Designing a minibinder for 6-carboxytetrahydropterin synthase

Our target is 6-carboxytetrahydropterin synthase from Thermoprotei.

Target sequence: MVGTIYRVCVSDVFSAAHSIRSHGGVGRYLHGHDFRVRVCASRAGLGSGNIAVDMKLLEELLKEVTGGLDHRYLNEVLGVEDLSTEYLATHILSELSARLPEVSLVEVCTTEGRYCVEVER

Starting binder: GLEGLSLEELAERTAEVFGKNPEEYRKIYEAVFRKLYEERDEEAKRKFLEELERIAKRESSEAYRRFKRMIEKSEGNKEVVIVLMMHYFMKIM

In silico complex, binder last:
């Protein structure tokens, strides 16, 4: 039982504008996406109530992070000229893991889930 | 093509094409990216927003609520509202 790892995941969607100034195509200009975000926290074993990670707490933390990004110009919010999906996923992982160290995986998808990036620690 | 159109002309084309031709709408949406980057006239951007507002009101109460919320959440950044609202319209077509 000590060897069992539980991964508990929640998701959210937000809309935001971004650009990747170094991009060779239209993505170098400001444009919009719906960003699907899935975050996972991992823990060895179960705790009280046979729960590994409190799903509502994880969801609340995710909504706080995405709420600060929603309907914003992400390049300005995050202070970078090349706001890639990889950079966004890394940012979300850093914000959440600072609040809940068990957070170990973030996936960000665009284009209705067709293009996805996962960042894991 | 679309590269020669002003931001005002692109707004008119948006209203004309929305709900009818998704492929043409996408081309207009992409042309708007470059035109917004080049646009120095805040009034042209304001007029574009007025056209998007008219489309949203005609489309549904939900579309109009989304337009107003985008204005609020973007803190009045016209470019952000234009691209997000056009993206939303593309989704619901």
């Amino acid at each position: 039982m000590v060897g069992t790892i539980y991964r508990v995941c929640v998701s959210d969607v937000f809309s935001a504008a971004h650009s990747i100034r170094s991009h060779g195509g239209v993505g170098r200009y400001l444009h919009g996406h719906d960003f699907r975000v899935r975050v996972c926290a991992s823990r060895a074993g179960l705790g009280s109530g046979n729960i590994a990670v409190d799903m509502k707490l994880l969801e609340e933390l995710l909504k706080e992070v995405t709420g600060g990004l929603d309907h914003r110009y992400l390049n300005e919010v995050l202070g970078v000229e090349d706001l890639s999906t990889e950079y966004l996923a890394t940012h979300i992982l850093s914000e959440l893991s600072a609040r809940l160290p068990e957070v170990s995986l973030v996936e960000v998808c665009t284009t209705e889930g067709r293009y996805c990036v996962e960042v894991e620690r | 093509g679309l590269e020669g159109l002003s931001l005002e002309e692109l707004a008119e084309r948006t209203a004309e094409v929305f709900g009818k031709n998704p492929e043409e709408y996408r081309k207009i949406y992409e042309a708007v990216f470059r035109k917004l980057y080049e646009e120095r006239d805040e009034e042209a951007k304001r007029k574009f927003l007025e056209e998007l507002e008219r489309i949203a009101k005609r489309e549904s109460s939900e579309a109009y609520r989304r337009f107003k919320r985008m204005i609020e959440k973007s803190e009045g950044n016209k470019e952000v509202v234009i691209v997000l609202m056009m993206h939303y319209f593309m989704k619901i077509m």

Every structure here is generated by a model, and every effect on binding is predicted from those structures rather than measured.

We begin with F33R, in the binder's second helix, where phenylalanine rests against target V26, Y29 and H31. Set against the starting design, the variant is a weaker predicted binder, so we keep the original. It finds no reliable pose, perhaps because a charged group suits this largely nonpolar patch poorly.

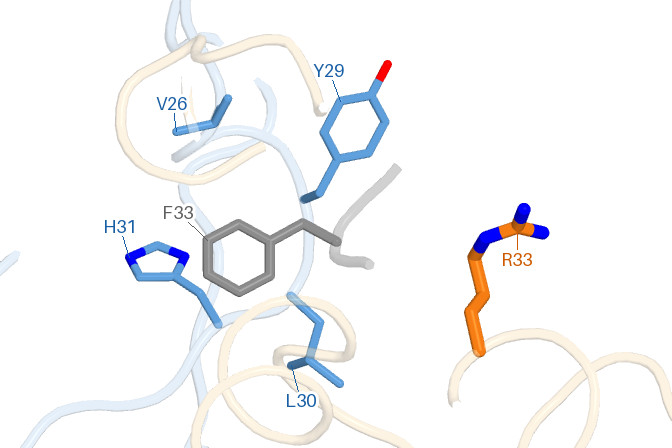
F33R overlaid on the earlier pose, with the old side chain gray, the new one orange, and target V26, Y29, L30 and H31 blue. In every panel, a dashed line is a polar contact in that particular model; some don't hold up in repeat predictions, and the text doesn't count them.

Now F33L replaces the same ring and its contacts. With this swap, the binder is predicted to hold the target more firmly, and it becomes the current lead. Leucine touches only target H31, while binder H87 gains target G32 and binder V80 loses target A17. A smaller hydrophobic group may let the helices settle more comfortably.

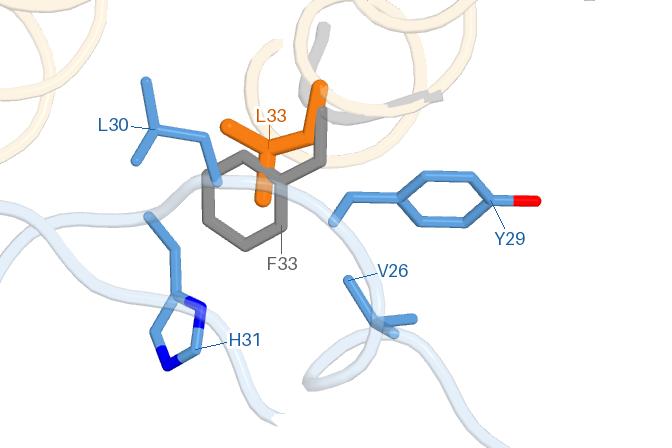
F33L beside target V26, Y29, L30 and H31.

One turn along, we try Y37W. The binder's tyrosine lies against target R21 and Y29 and hydrogen-bonds to R21. The prediction is probably a neutral change, so tyrosine stays. Tryptophan keeps the packing without the hydrogen bond, suggesting that the aromatic surface matters more.

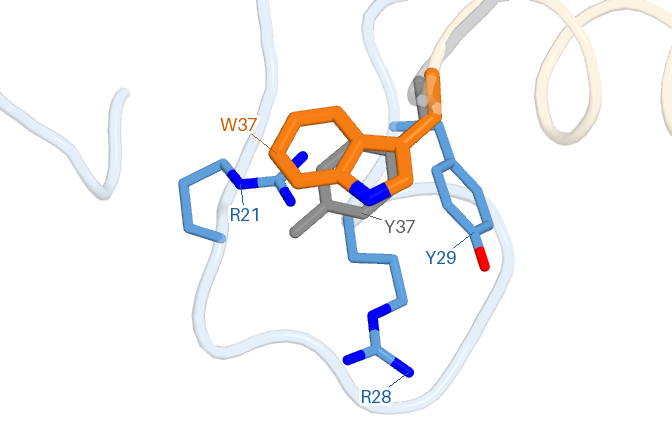
Y37W beside target R21, R28 and Y29.

In the fifth helix, L84G removes a side chain nestled against target A16, A17 and H71. The binder is now expected to bind far less readily, and we drop the swap. No dependable pose emerges. Glycine likely leaves a hollow in the interface and may loosen the helix.

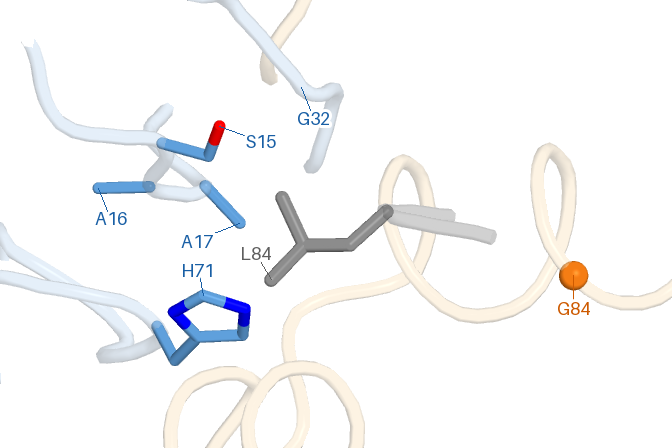
L84G overlaid on the earlier pose, near target S15, A16, A17 and H71.

Next is R69K, in the fourth helix, where arginine only grazes target D70 and H71. This variant is computed to bind about as well as the current lead, which stands. Lysine leans on target H71, but trading one flexible positive side chain for another seems to matter little.

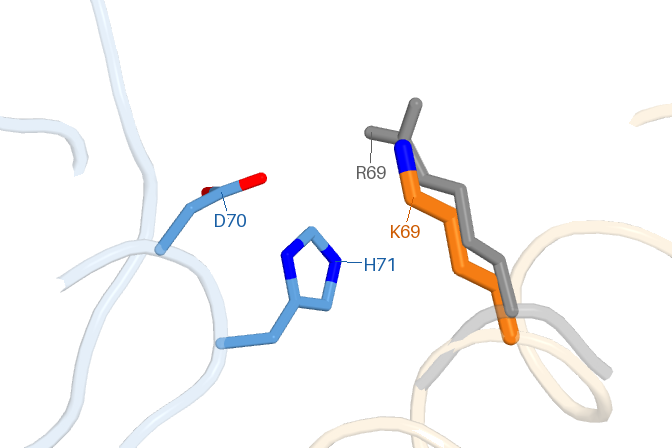
R69K beside target D70 and H71.

S74L alters a serine in that helix that just brushes target H71. The predicted grip is far weaker, so serine remains. Leucine merely skims target H71 and R72. These contacts do not explain the drop, though there may be too little room for a larger residue.

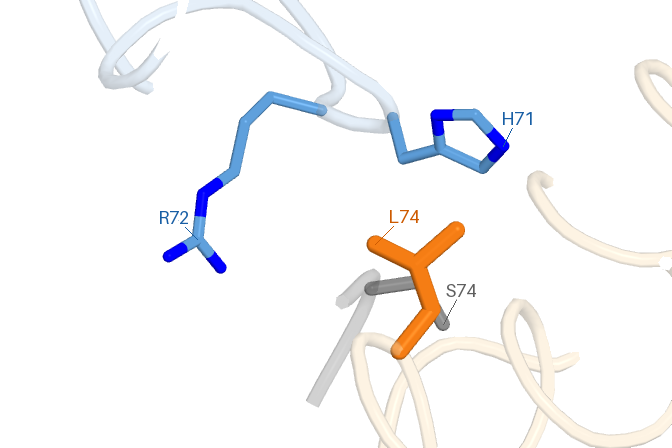
S74L beside target H71 and R72.

With L33Y we revisit the binder leucine resting on target H31. The model says this is probably a worse binder, and leucine stays. Tyrosine reaches target V26, Y29 and H31, just as phenylalanine does. Both rings trail leucine, so fit appears to count for more here than breadth of contact.

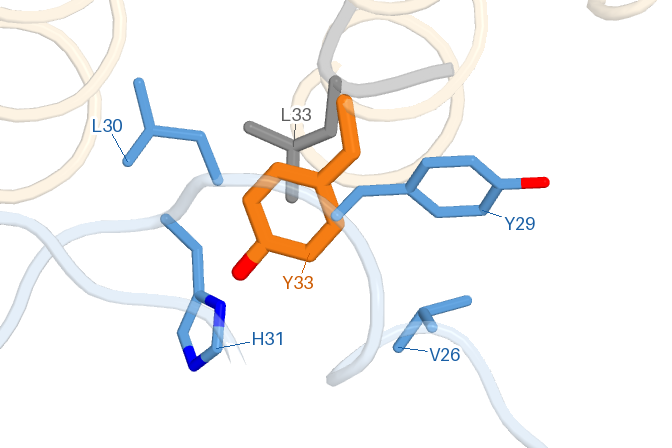
L33Y beside target V26, Y29, L30 and H31.

This step combines M70I, K73R and H87N. Binder M70 and K73 both touch target H71, K73 forms a salt bridge with target D70, and binder H87 meets target G32 and H33. The binder is now predicted to bind more readily, and all three swaps enter the current lead. Isoleucine stays on target H71, and asparagine on G32. Arginine hydrogen-bonds to the backbone of target G67 and D70 and lies along H71 and R72. Its branched tip plausibly suits that exposed backbone, but we cannot apportion the credit.

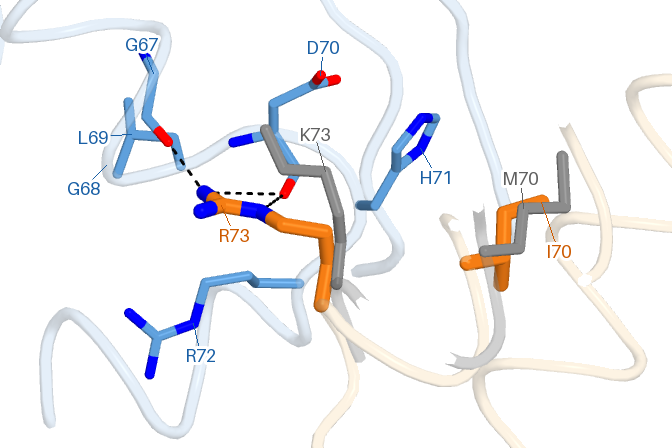
K73R and M70I beside target G67, D70, H71 and R72.

E75R reverses the charge of a binder loop residue that currently makes no lasting target contact. The variant is an equivalent binder in the prediction, and we leave it aside. Arginine sits near the like-charged target R72, but an exposed loop can probably accommodate that.

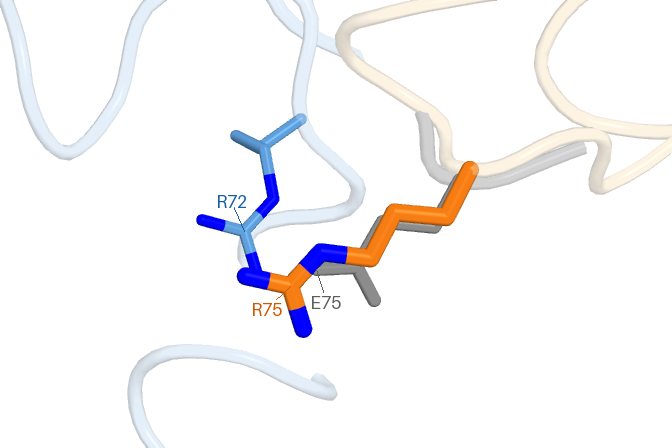
E75R beside target R72.

In the same loop, N77V replaces an asparagine that lightly touches target Y73. The modelled hold is far less firm, so we retain asparagine. Valine makes no persistent contact, the pose shifts, and binder V80 loses target Y73. Asparagine may shape the turn into the fifth helix in a way valine cannot.

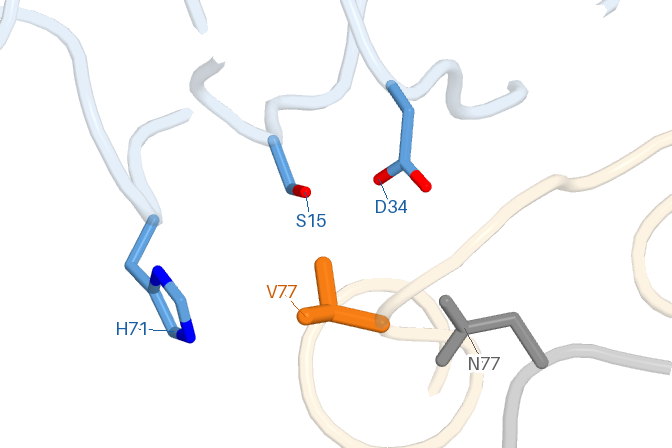
N77V with the old binder overlaid on the new pose, near target S15, D34 and H71.

Now consider R69Y. By this point the binder's arginine forms a salt bridge with target D70 and rests on H71. The prediction is probably a better binder, and it becomes the current lead. Tyrosine hydrogen-bonds to target D70 while staying against H71. Elsewhere, binder L33 gains target Y29, binder Y37 gains target R28, and binder N87 hydrogen-bonds to target D34. A rigid ring with a polar tip may seat the whole interface better.

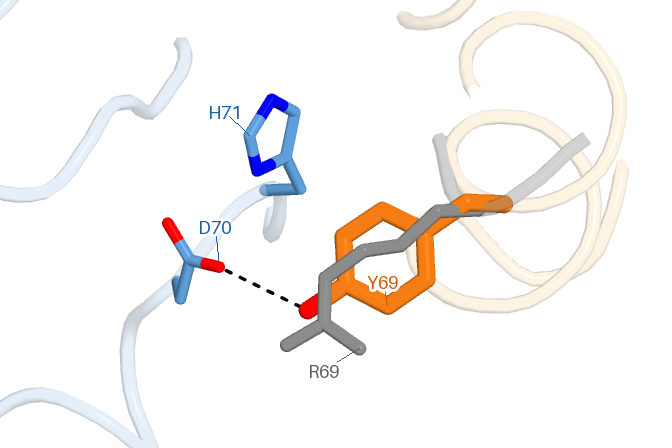
R69Y beside target D70 and H71.

We then make I70E, R73M and N87E together. Binder I70 touches target H71, binder R73 engages the target's G67 to R72 stretch, and binder N87 meets target G32 and D34. Binding is expected to come far less readily, and none is kept. There is no trustworthy pose. Methionine cannot reproduce arginine's side-chain hydrogen bonds, and the glutamates may repel target D70 and D34, but the causes are entangled.

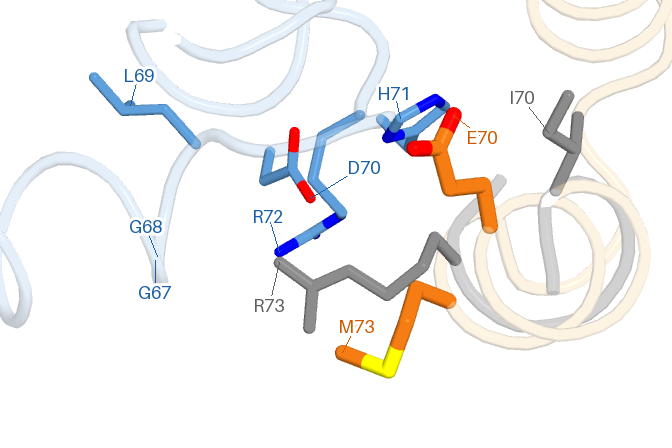
R73M and I70E overlaid on the earlier pose, near target G67, D70, H71 and R72.

R73K alone changes the arginine that bonds to the backbone of target G67, D70 and R72 and lies against H71. Compared with the current lead, it is a weaker predicted binder, so arginine stays. Lysine retains only target G67 and H71, and binder Y37 loses target R28. The charge is unchanged, which points to arginine's shape and wider hydrogen bonding as its advantage.

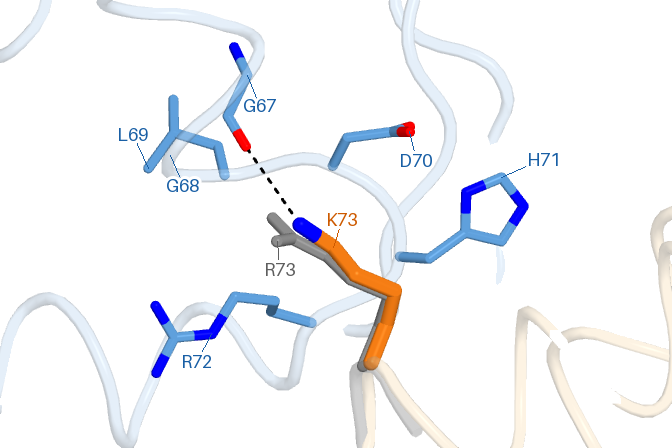
R73K beside target G67, D70, H71 and R72.

Another step joins Y69H, E79K and K91Q. Binder Y69 engages target D70 and H71, binder E79 grazes target L30, and binder K91 forms a salt bridge with target D34. The computed hold is far looser, and the current lead stands. Histidine keeps target H71 without bonding to D70, lysine still grazes L30, and glutamine only skims D34 and E112. Binder L33 loses target Y29, and binder Y37 trades target R28 for R21. Losing those bonds to the aspartates could explain it, though no swap is isolated.

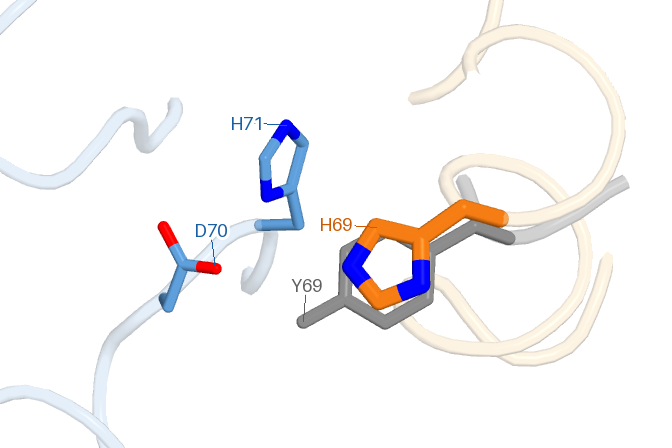
Y69H beside target D70 and H71.

Next come L33F, I70L and E75Q. Binder L33 touches target Y29 and H31, binder I70 touches target H71, and binder E75 brushes target R72. The model indicates a probably far worse binder, so we discard them. Positions 33 and 70 keep their partners, and glutamine has no steady one. Binder Y37 again trades target R28 for R21, and binder N87 gains target H33. Phenylalanine's earlier showing makes it a suspect, but the contacts hardly account for so large a fall.

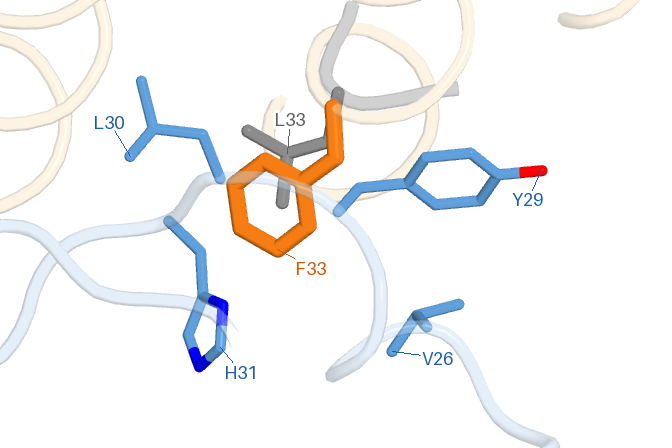
L33F beside target V26, Y29, L30 and H31.

Now take I70V, R73A and V83E. Binder I70 rests on target H71, binder R73 bonds to the nearby target backbone, and binder V83 sits against target L30 and H31. The binder is predicted to bind far less readily, and the current lead is unchanged. No convincing pose forms. Trimmed packing, lost hydrogen bonds and a charge against a hydrophobic surface could each contribute.

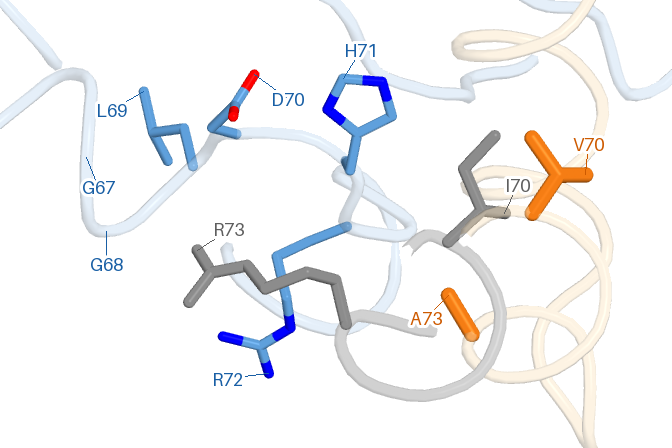
R73A and I70V overlaid on the earlier pose, near target G67, D70, H71 and R72.

The best design therefore carries F33L, R69Y, M70I, K73R and H87N. It is predicted to bind far better than the starting design, with a confidently modelled interface.

Final binder: GLEGLSLEELAERTAEVFGKNPEEYRKIYEAVLRKLYEERDEEAKRKFLEELERIAKRESSEAYRRFKYIIERSEGNKEVVIVLMMNYFMKIM

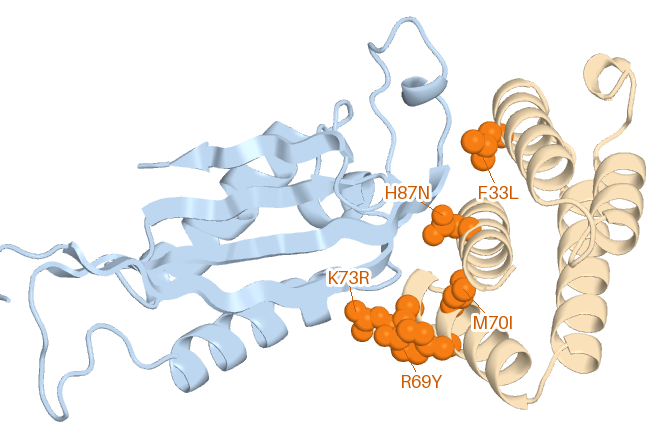
The final complex, with the target pale blue, the binder pale orange and the changed side chains as orange spheres.

So what does this target want? Around its D70 and H71, the predictions favor a binder with tyrosine at 69 for packing and hydrogen bonding, and arginine at 73 to reach the backbone. Hydrophobic I70 sits beside them, though it is never tested alone. Against target R28 to H31, they favor compact leucine at binder 33 and an aromatic ring at 37. The binder's fifth helix supplies nonpolar packing through V80, V83 and especially L84, while its N87 and K91 offer polar partners to target D34, an arrangement supported only by contacts and combined swaps.

The predictions argue against rings or arginine at binder 33, glycine at 84, lysine at 73 and, less certainly, new acidic residues at 70, 83 or 87. They also favor leaving binder S74 and N77 alone: both scarcely touch the target, yet hydrophobic replacements carry a large predicted cost.